User: The target is a DUF2795 domain-containing protein from unclassified Halobacteriales, and the starting design is a 90-residue minibinder.

Target sequence: MRINDTYDAFEQTYSYPVDRETVIETMGDRTVESPHGTNETIAEILTRAETETYETSRDLCDVFAGHLSDQYIGRKFYDDRGDNVGTTPNTRT

Starting design: GPVIEIIREFAISLVKKPGPTAEEVADAIIYIIERAEKNASLMSRREMRRARNYIKMILYAYGNIEEIIKVLEKKGKKKLFEDFIKRYGQ

This is the structural model for those sequences.
């Protein structure tokens, strides 16, 4: 589903507050179209968040947007690619 | 605060617009960044990250990020975009 349809579904489906478990049970298997060709489910996106209860549809939408994948941004920059190795624990010299 | 609310409403309205052009999407991204940075003293770091997340939402709605990046580059705004995304990551 497209992201605008996902937001409409969040607004129309639930009485708020709603917990993450309810959202995952009712629509967690739905995929969200990605600009990079690898689609993720609503469950995969929401389980990345620490927030487990959403007071409004706006709160749910904002948490969801915050956890959309973004590794495709800047993929053509060498510093993004080179810095992945910078987490190696022993490389100091 | 009211700046992040304005940015949110703008981003949602763009996501719901049928058939935006790459130029319109790029202009929207530039608008959000410049509005956020112009008002940075009135925004928390969390609110700046939310502005970044709304840009990400717009990119998901459009779908062709390479076309958007090309338009940003043509407008001289590619570095502005990449710096903003990087600065407010996480």
């Amino acid at each position: 589903m497209r992201i605008n349809d996902t937001y409409d579904a969040f607004e129309q489906t639930y009485s708020y507050p709603v917990d993450r478990e309810t959202v995952i049970e009712t629509m967690g298997d739905r995929t969200v179209e990605s600009p990079h060709g690898t689609n993720e489910t609503i469950a995969e996106i929401l389980t990345r968040a620490e927030t487990e209860t959403y007071e409004t549809s706006r709160d749910l939408c904002d948490v969801f947007a915050g956890h959309l994948s973004d590794q495709y941004i800047g993929r053509k920059f060498y510093d993004d690619r080179g810095d992945n190795v910078g987490t190696t624990p022993n490389t100091r010299t | 605060g009211p700046v992040i609310e304005i940015i949110r409403e703008f981003a949602i309205s763009l996501v719901k617009k049928p058939g935006p052009t790459a130029e319109e999407v790029a202009d929207a991204i530039i608008y959000i960044i410049e509005r956020a940075e112009k008002n940075a003293s009135l925004m928390s770091r969390r609110e700046m990250r939310r502005a970044r997340n709304y840009i990400k939402m717009i990119l998901y709605a459009y779908g062709n990020i390479e076309e958007i990046i090309k338009v940003l580059e043509k407008k001289g705004k590619k570095k502005l975009f990449e710096d903003f995304i990087k600065r407010y990551g996480q």

How does the binder sit?

Model: All structures and outcomes here are computed predictions, with no experimental check. Binder helix 3 runs through the middle of the interface. Its R50 and Y54 engage target D62, R52 and K56 pair with target D70, and M57 and Y60 rest against target I3. Helix 1 meets target N4, Y7, D8, R58 and D62, while helices 4 and 5 cover the stretch around target Y72 and I73. This design is the first incumbent, the best so far, against which a mutant is judged.

User: What does the binder substitution I65L do?

Model: Predicted affinity is essentially unchanged, so the incumbent stays. In helix 4, isoleucine and leucine both lie against target Y72, and either hydrophobic shape seems adequate in this setting.

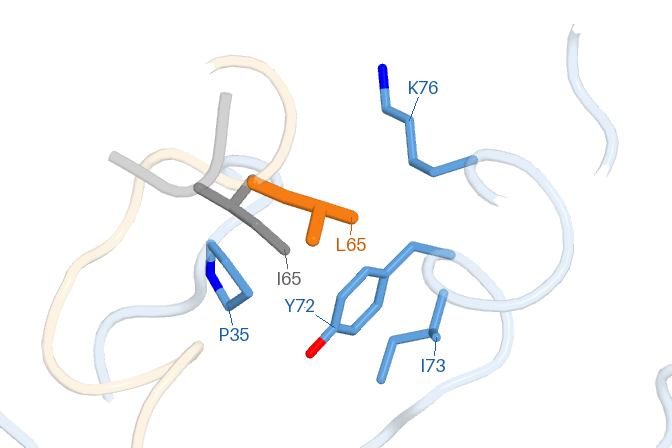
I65L near target P35, Y72 and I73, with the old side chain gray, the new one orange and target residues blue. The close-ups each come from a single predicted structure, whose polar contacts are dashed; some don't hold up in repeat predictions, and the text doesn't count them.

User: What about Y54H/K56I/Y60N?

Model: That is a large predicted loss. In the incumbent, Y54 hydrogen-bonds to target D62, K56 bonds to the target backbone and D70, and Y60 nestles among target I3, P35 and L68. The mutant cannot be placed reliably on the target, and the three helix 3 substitutions cannot be judged separately.

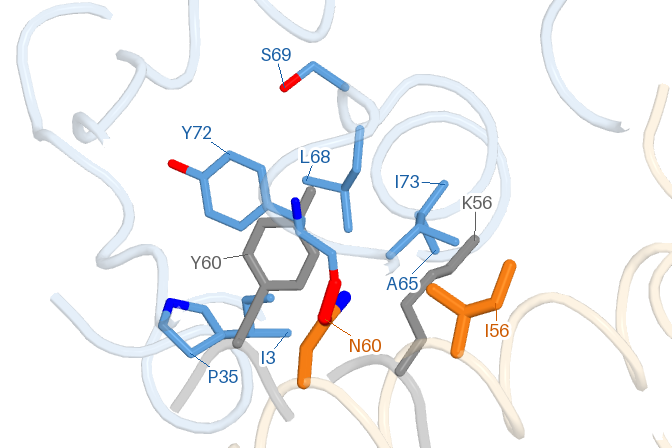
Y60N and K56I near target I3, P35, A65 and L68.

User: And K56A/A61E/I85L?

Model: It is expected to reduce affinity sharply. Besides removing the lysine, it alters A61, whose backbone hydrogen-bonds to target R2, and I85, which touches target I73 from helix 5. No dependable binding arrangement emerges, so the new contacts are unknown.

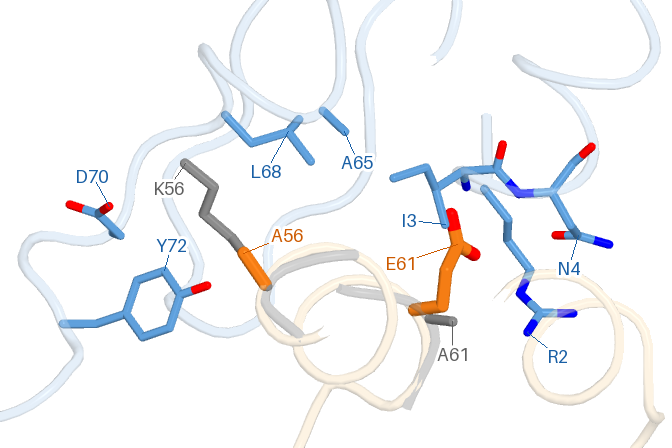
K56A and A61E laid onto the earlier design's pose, near target R2, L68 and D70.

User: What does K56A do alone?

Model: It gives a predicted loss, with the binder's placement uncertain. K56 hydrogen-bonds to the backbone of target A65, G66 and L68 and forms a salt bridge with target D70. Backbone carbonyls at a helix end suit a positive amine, and alanine offers neither the charge nor the reach, which probably explains the cost.

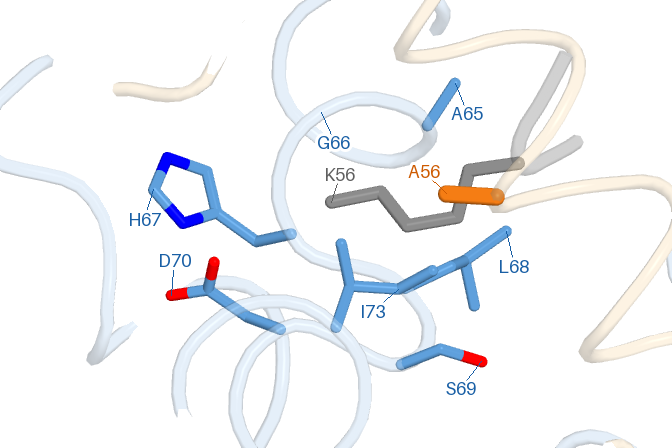
K56A beside target A65, G66, L68 and D70.

User: How does K56N/Y60N/K86H fare?

Model: A large loss is predicted, and no trustworthy pose remains. Asparagine is polar but probably too short to stand in for the lysine or the tyrosine ring. Binder K86, in helix 5, has no consistent target contact, though its share is not isolated.

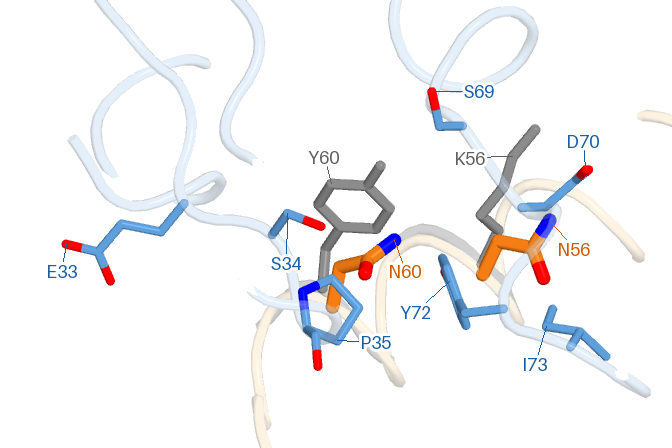
Y60N and K56N laid onto the earlier design's pose, near target P35, S69 and D70.

User: What happens with N53D?

Model: This is a predicted gain, and the mutant becomes the incumbent. Like asparagine, the aspartate in helix 3 sits against target A65 and G66, while binder R50 loses its salt bridge with target D62. These contacts do not explain the improvement.

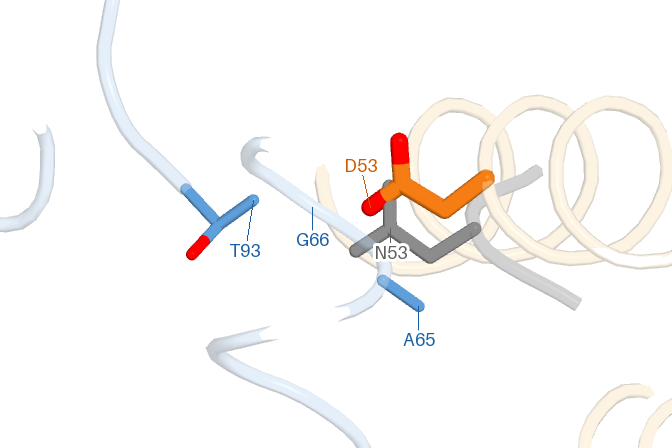
N53D beside target A65 and G66.

User: With D53 in place, what about R8M/R45A/A61L?

Model: Expected affinity drops steeply, and the docking becomes uncertain. Methionine cannot keep the salt bridge from R8, in helix 1, to target D62. However, leucine also adds bulk near target R2, and R45A removes a helix 3 charge that has no regular target partner, so the cause is unresolved.

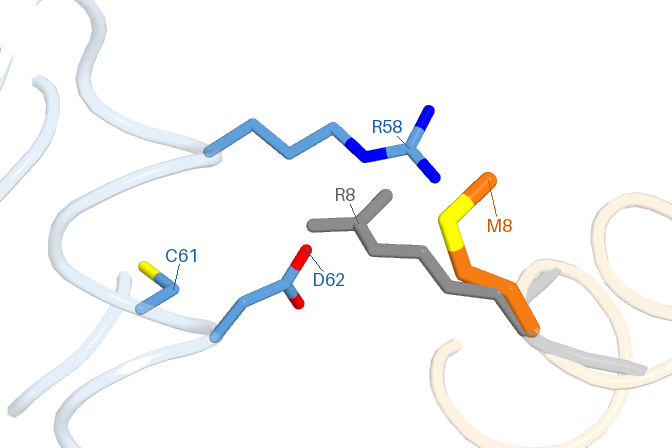
R8M laid onto the earlier design's pose, near target R58 and D62.

User: And R45Y/R46H/G63Y?

Model: That is expected to reduce affinity. Binder positions 45 and 46 make no lasting target contact before or after. In the loop, G63 grazes target S34 and P35, and tyrosine only brushes P35 and H36. The binder shifts, gaining hydrogen bonds to target H36, E40 and Y72, but its Y60 leaves target E33 and P35, and its V15 leaves target N4. New hydrogen bonds apparently need not repay lost packing.

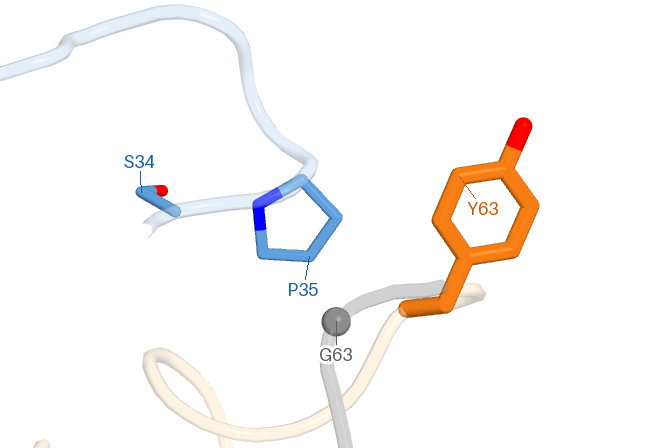
G63Y beside target S34 and P35.

User: What does R8K do?

Model: It brings a large predicted loss and leaves no reliable pose. Binder R8 lies against target R58, despite their like charges, while pairing with target D62. Lysine keeps the charge, so arginine's reach and flat guanidinium group probably matter.

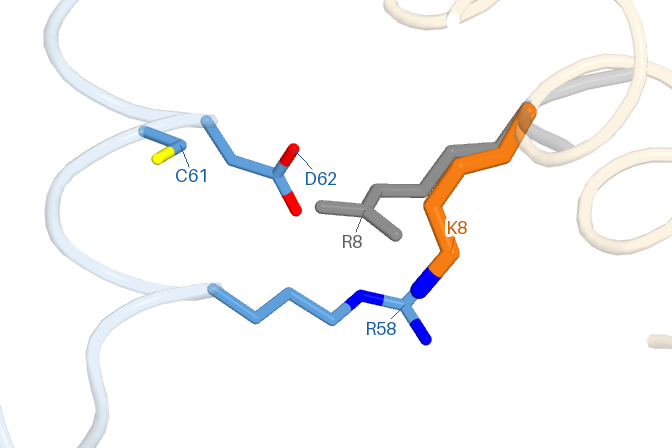
R8K laid onto the earlier design's pose, near target R58 and D62.

User: How about V15I/F81Y/G89A?

Model: This is expected to enhance affinity greatly, and all three substitutions join N53D in the incumbent. I15, in helix 1, keeps valine's contact with target N4. In helix 5, F81 rests on target I73, whereas Y81 hydrogen-bonds to that residue's backbone and leans on target Y78. Loop position 89 has no steady partner either way.

Elsewhere, binder E82 gains a hydrogen bond to target Y78 and K56 reaches target I73, while Y60 gives up target V32 and E33. The added hydroxyl is a plausible contributor, but no mutant isolates it.

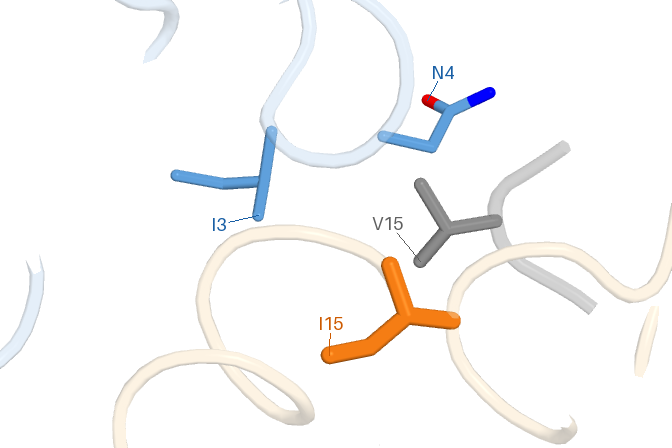
V15I beside target I3 and N4.

User: From that incumbent, what does R8L/D53E/I69L do?

Model: The predicted loss is large, with no settled placement. In the incumbent, R8 meets target R58, D53 meets target A65, and I69 in helix 4 meets target Y78. Removing arginine fits the sensitivity seen with R8K, though the longer acid or the altered branching could also hurt.

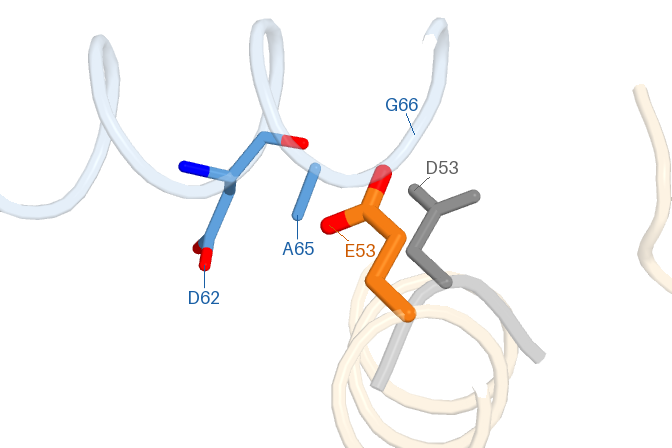
D53E near target D62, A65 and G66.

User: And I12W/K56Y/Y60V?

Model: Modelled affinity falls a long way, and the binder finds no convincing position. Tryptophan adds bulk where I12, in helix 1, touches target Y7. Tyrosine cannot supply K56's salt bridge, and valine lacks Y60's ring and its hydrogen bond to the backbone of target S69. Any of these could contribute.

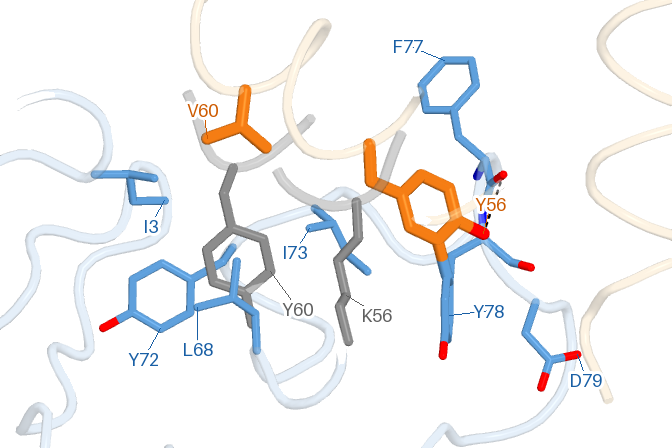
K56Y and Y60V near target I3, L68, Y72 and I73.

User: What about L14F/I65L/I69L?

Model: It is expected to reduce affinity substantially. Binder position 65 keeps target Y72 but trades P35 for I73 and a backbone hydrogen bond to H36. Position 69 loses target Y78, and binder E82 loses both its hydrogen bond to that tyrosine and its contact with target R75. Position 14, in helix 1, stays off the interface. Side-chain shape in helix 4 may therefore matter.

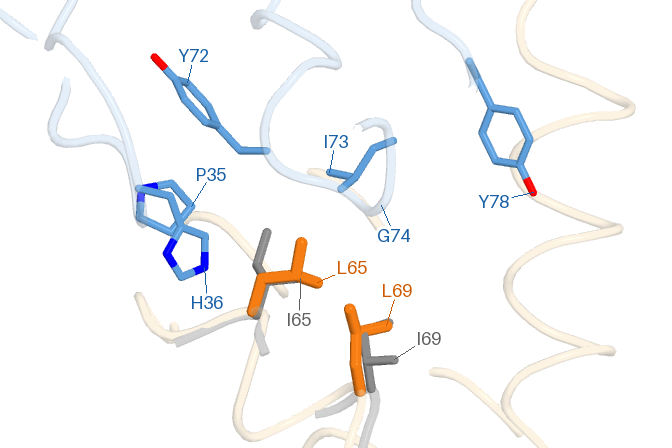
I65L and I69L near target P35, H36, Y72 and Y78.

User: How does E5I/R50K/K56L do?

Model: It shows a large predicted loss and cannot be docked with confidence. The original residues form salt bridges with target R58, D62 and D70, respectively. Two of those binder charges vanish and the other changes shape, plausibly weakening several polar anchors together.

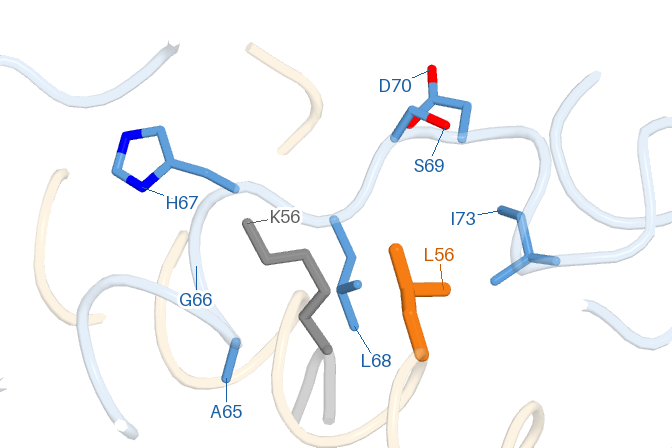
K56L beside target A65, G66, L68 and D70.

User: And I15T/R50P/M57L?

Model: A heavy loss is predicted. Binder position 15 moves from target N4 to I3, position 50 loses target D62, and position 57 keeps target I3 and Y7 but loses A65. The pose shifts, and although some new contacts form, binder K16 no longer pairs with target D8. Proline may distort helix 3, but its effect is not separated from the others.

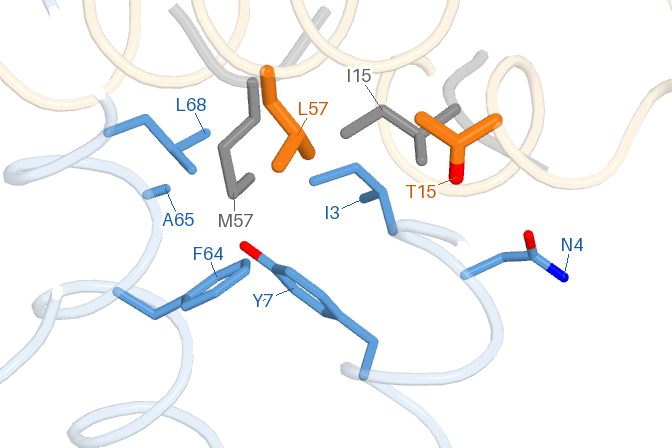
M57L and I15T near target I3, N4, Y7 and A65.

User: What does I65L do alone on this incumbent?

Model: Here it is a large predicted loss. Isoleucine fits against target P35 and Y72, whereas leucine contacts target H36 and I73 instead. The same substitution is neutral in the starting design, where it retains target Y72. This suggests that the present interface depends more on isoleucine's shape, and that tolerance need not carry over between designs.

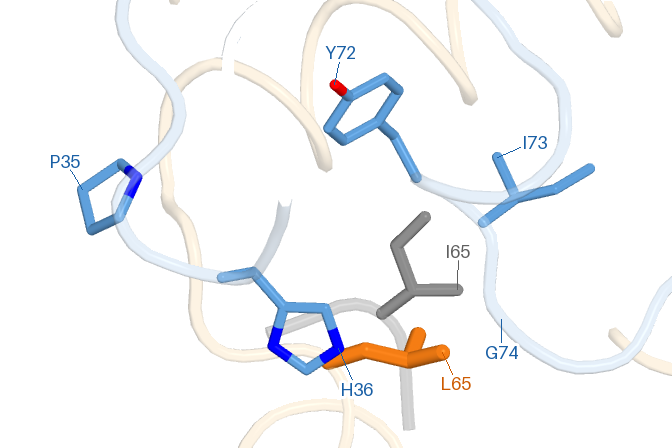
I65L among target P35, H36, Y72 and I73.

User: What about I85F?

Model: That is expected to reduce affinity. Both side chains touch target I73, but the larger ring may displace its neighbours. Binder K56 loses its salt bridge with target D70, I69 leaves target Y78, and Y81 loses its bond to the target backbone. New contacts from binder I65 to target I73 and from binder E66 to target K76 apparently do not compensate.

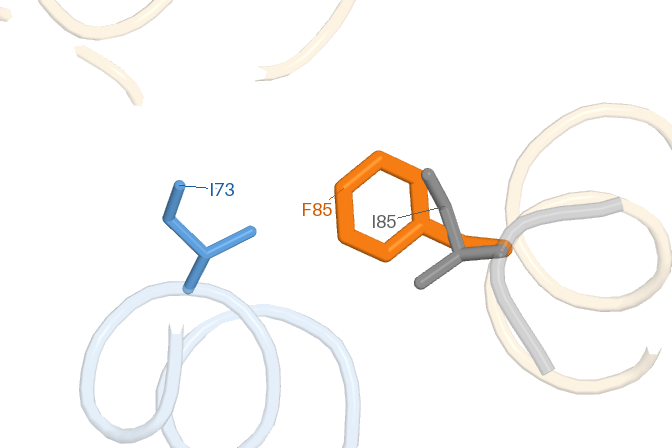
I85F beside target I73.

User: And G63P?

Model: The prediction is a large loss. Proline presses on target P35, which glycine only skims, but binder Y60 and I65 both lose that residue, and Y60 loses its bond to target S69. Binder K56 does add contacts with target G66 and Y72. The loop may need glycine's small size or flexibility to seat its neighbours.

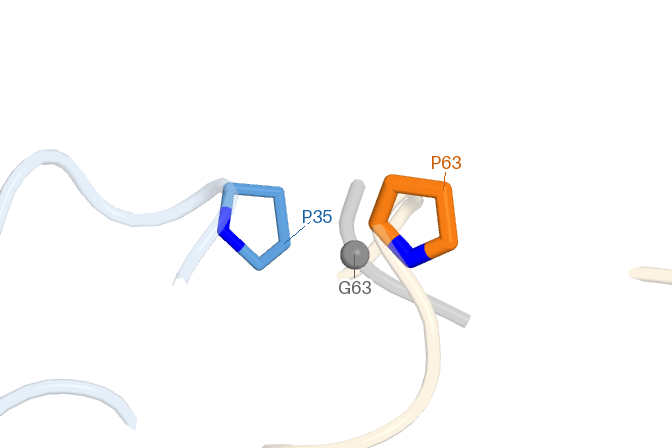
G63P beside target P35.

User: Which design is best overall?

Model: The incumbent carrying V15I/N53D/F81Y/G89A, a large predicted gain over the start with a confidently modelled interface.

Final design: GPVIEIIREFAISLIKKPGPTAEEVADAIIYIIERAEKNASLMSRREMRRARDYIKMILYAYGNIEEIIKVLEKKGKKKLYEDFIKRYAQ

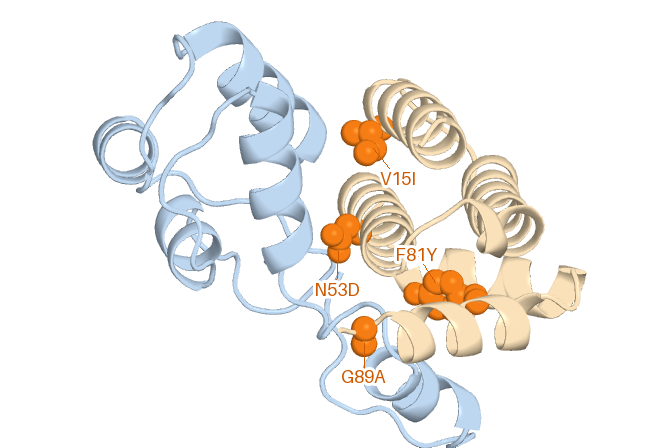
The final complex, with the target pale blue, the binder pale orange and side chains that differ from the start as orange spheres.

User: What does this target want from a binder?

Model: The predictions favor a central helix with lysine at 56, reaching target D70 and the nearby backbone, and aspartate over asparagine at 53. They also favor keeping R50 and Y54 at target D62, hydrophobic M57 at target I3 and Y7, and aromatic Y60 near target P35 and L68, although these are changed only in combinations.

On the flanks, they favor arginine at 8 against target R58, isoleucine at 65 against target P35 and Y72, and isoleucine over phenylalanine at 85. I15, Y81 and A89 are favored as a set, with Y81 linking target I73 and Y78.

They argue against removing the lysine at 56, putting proline in place of glycine at 63, and assuming that similar side chains are interchangeable: R8K, and I65L in the improved design, each carry a large predicted loss.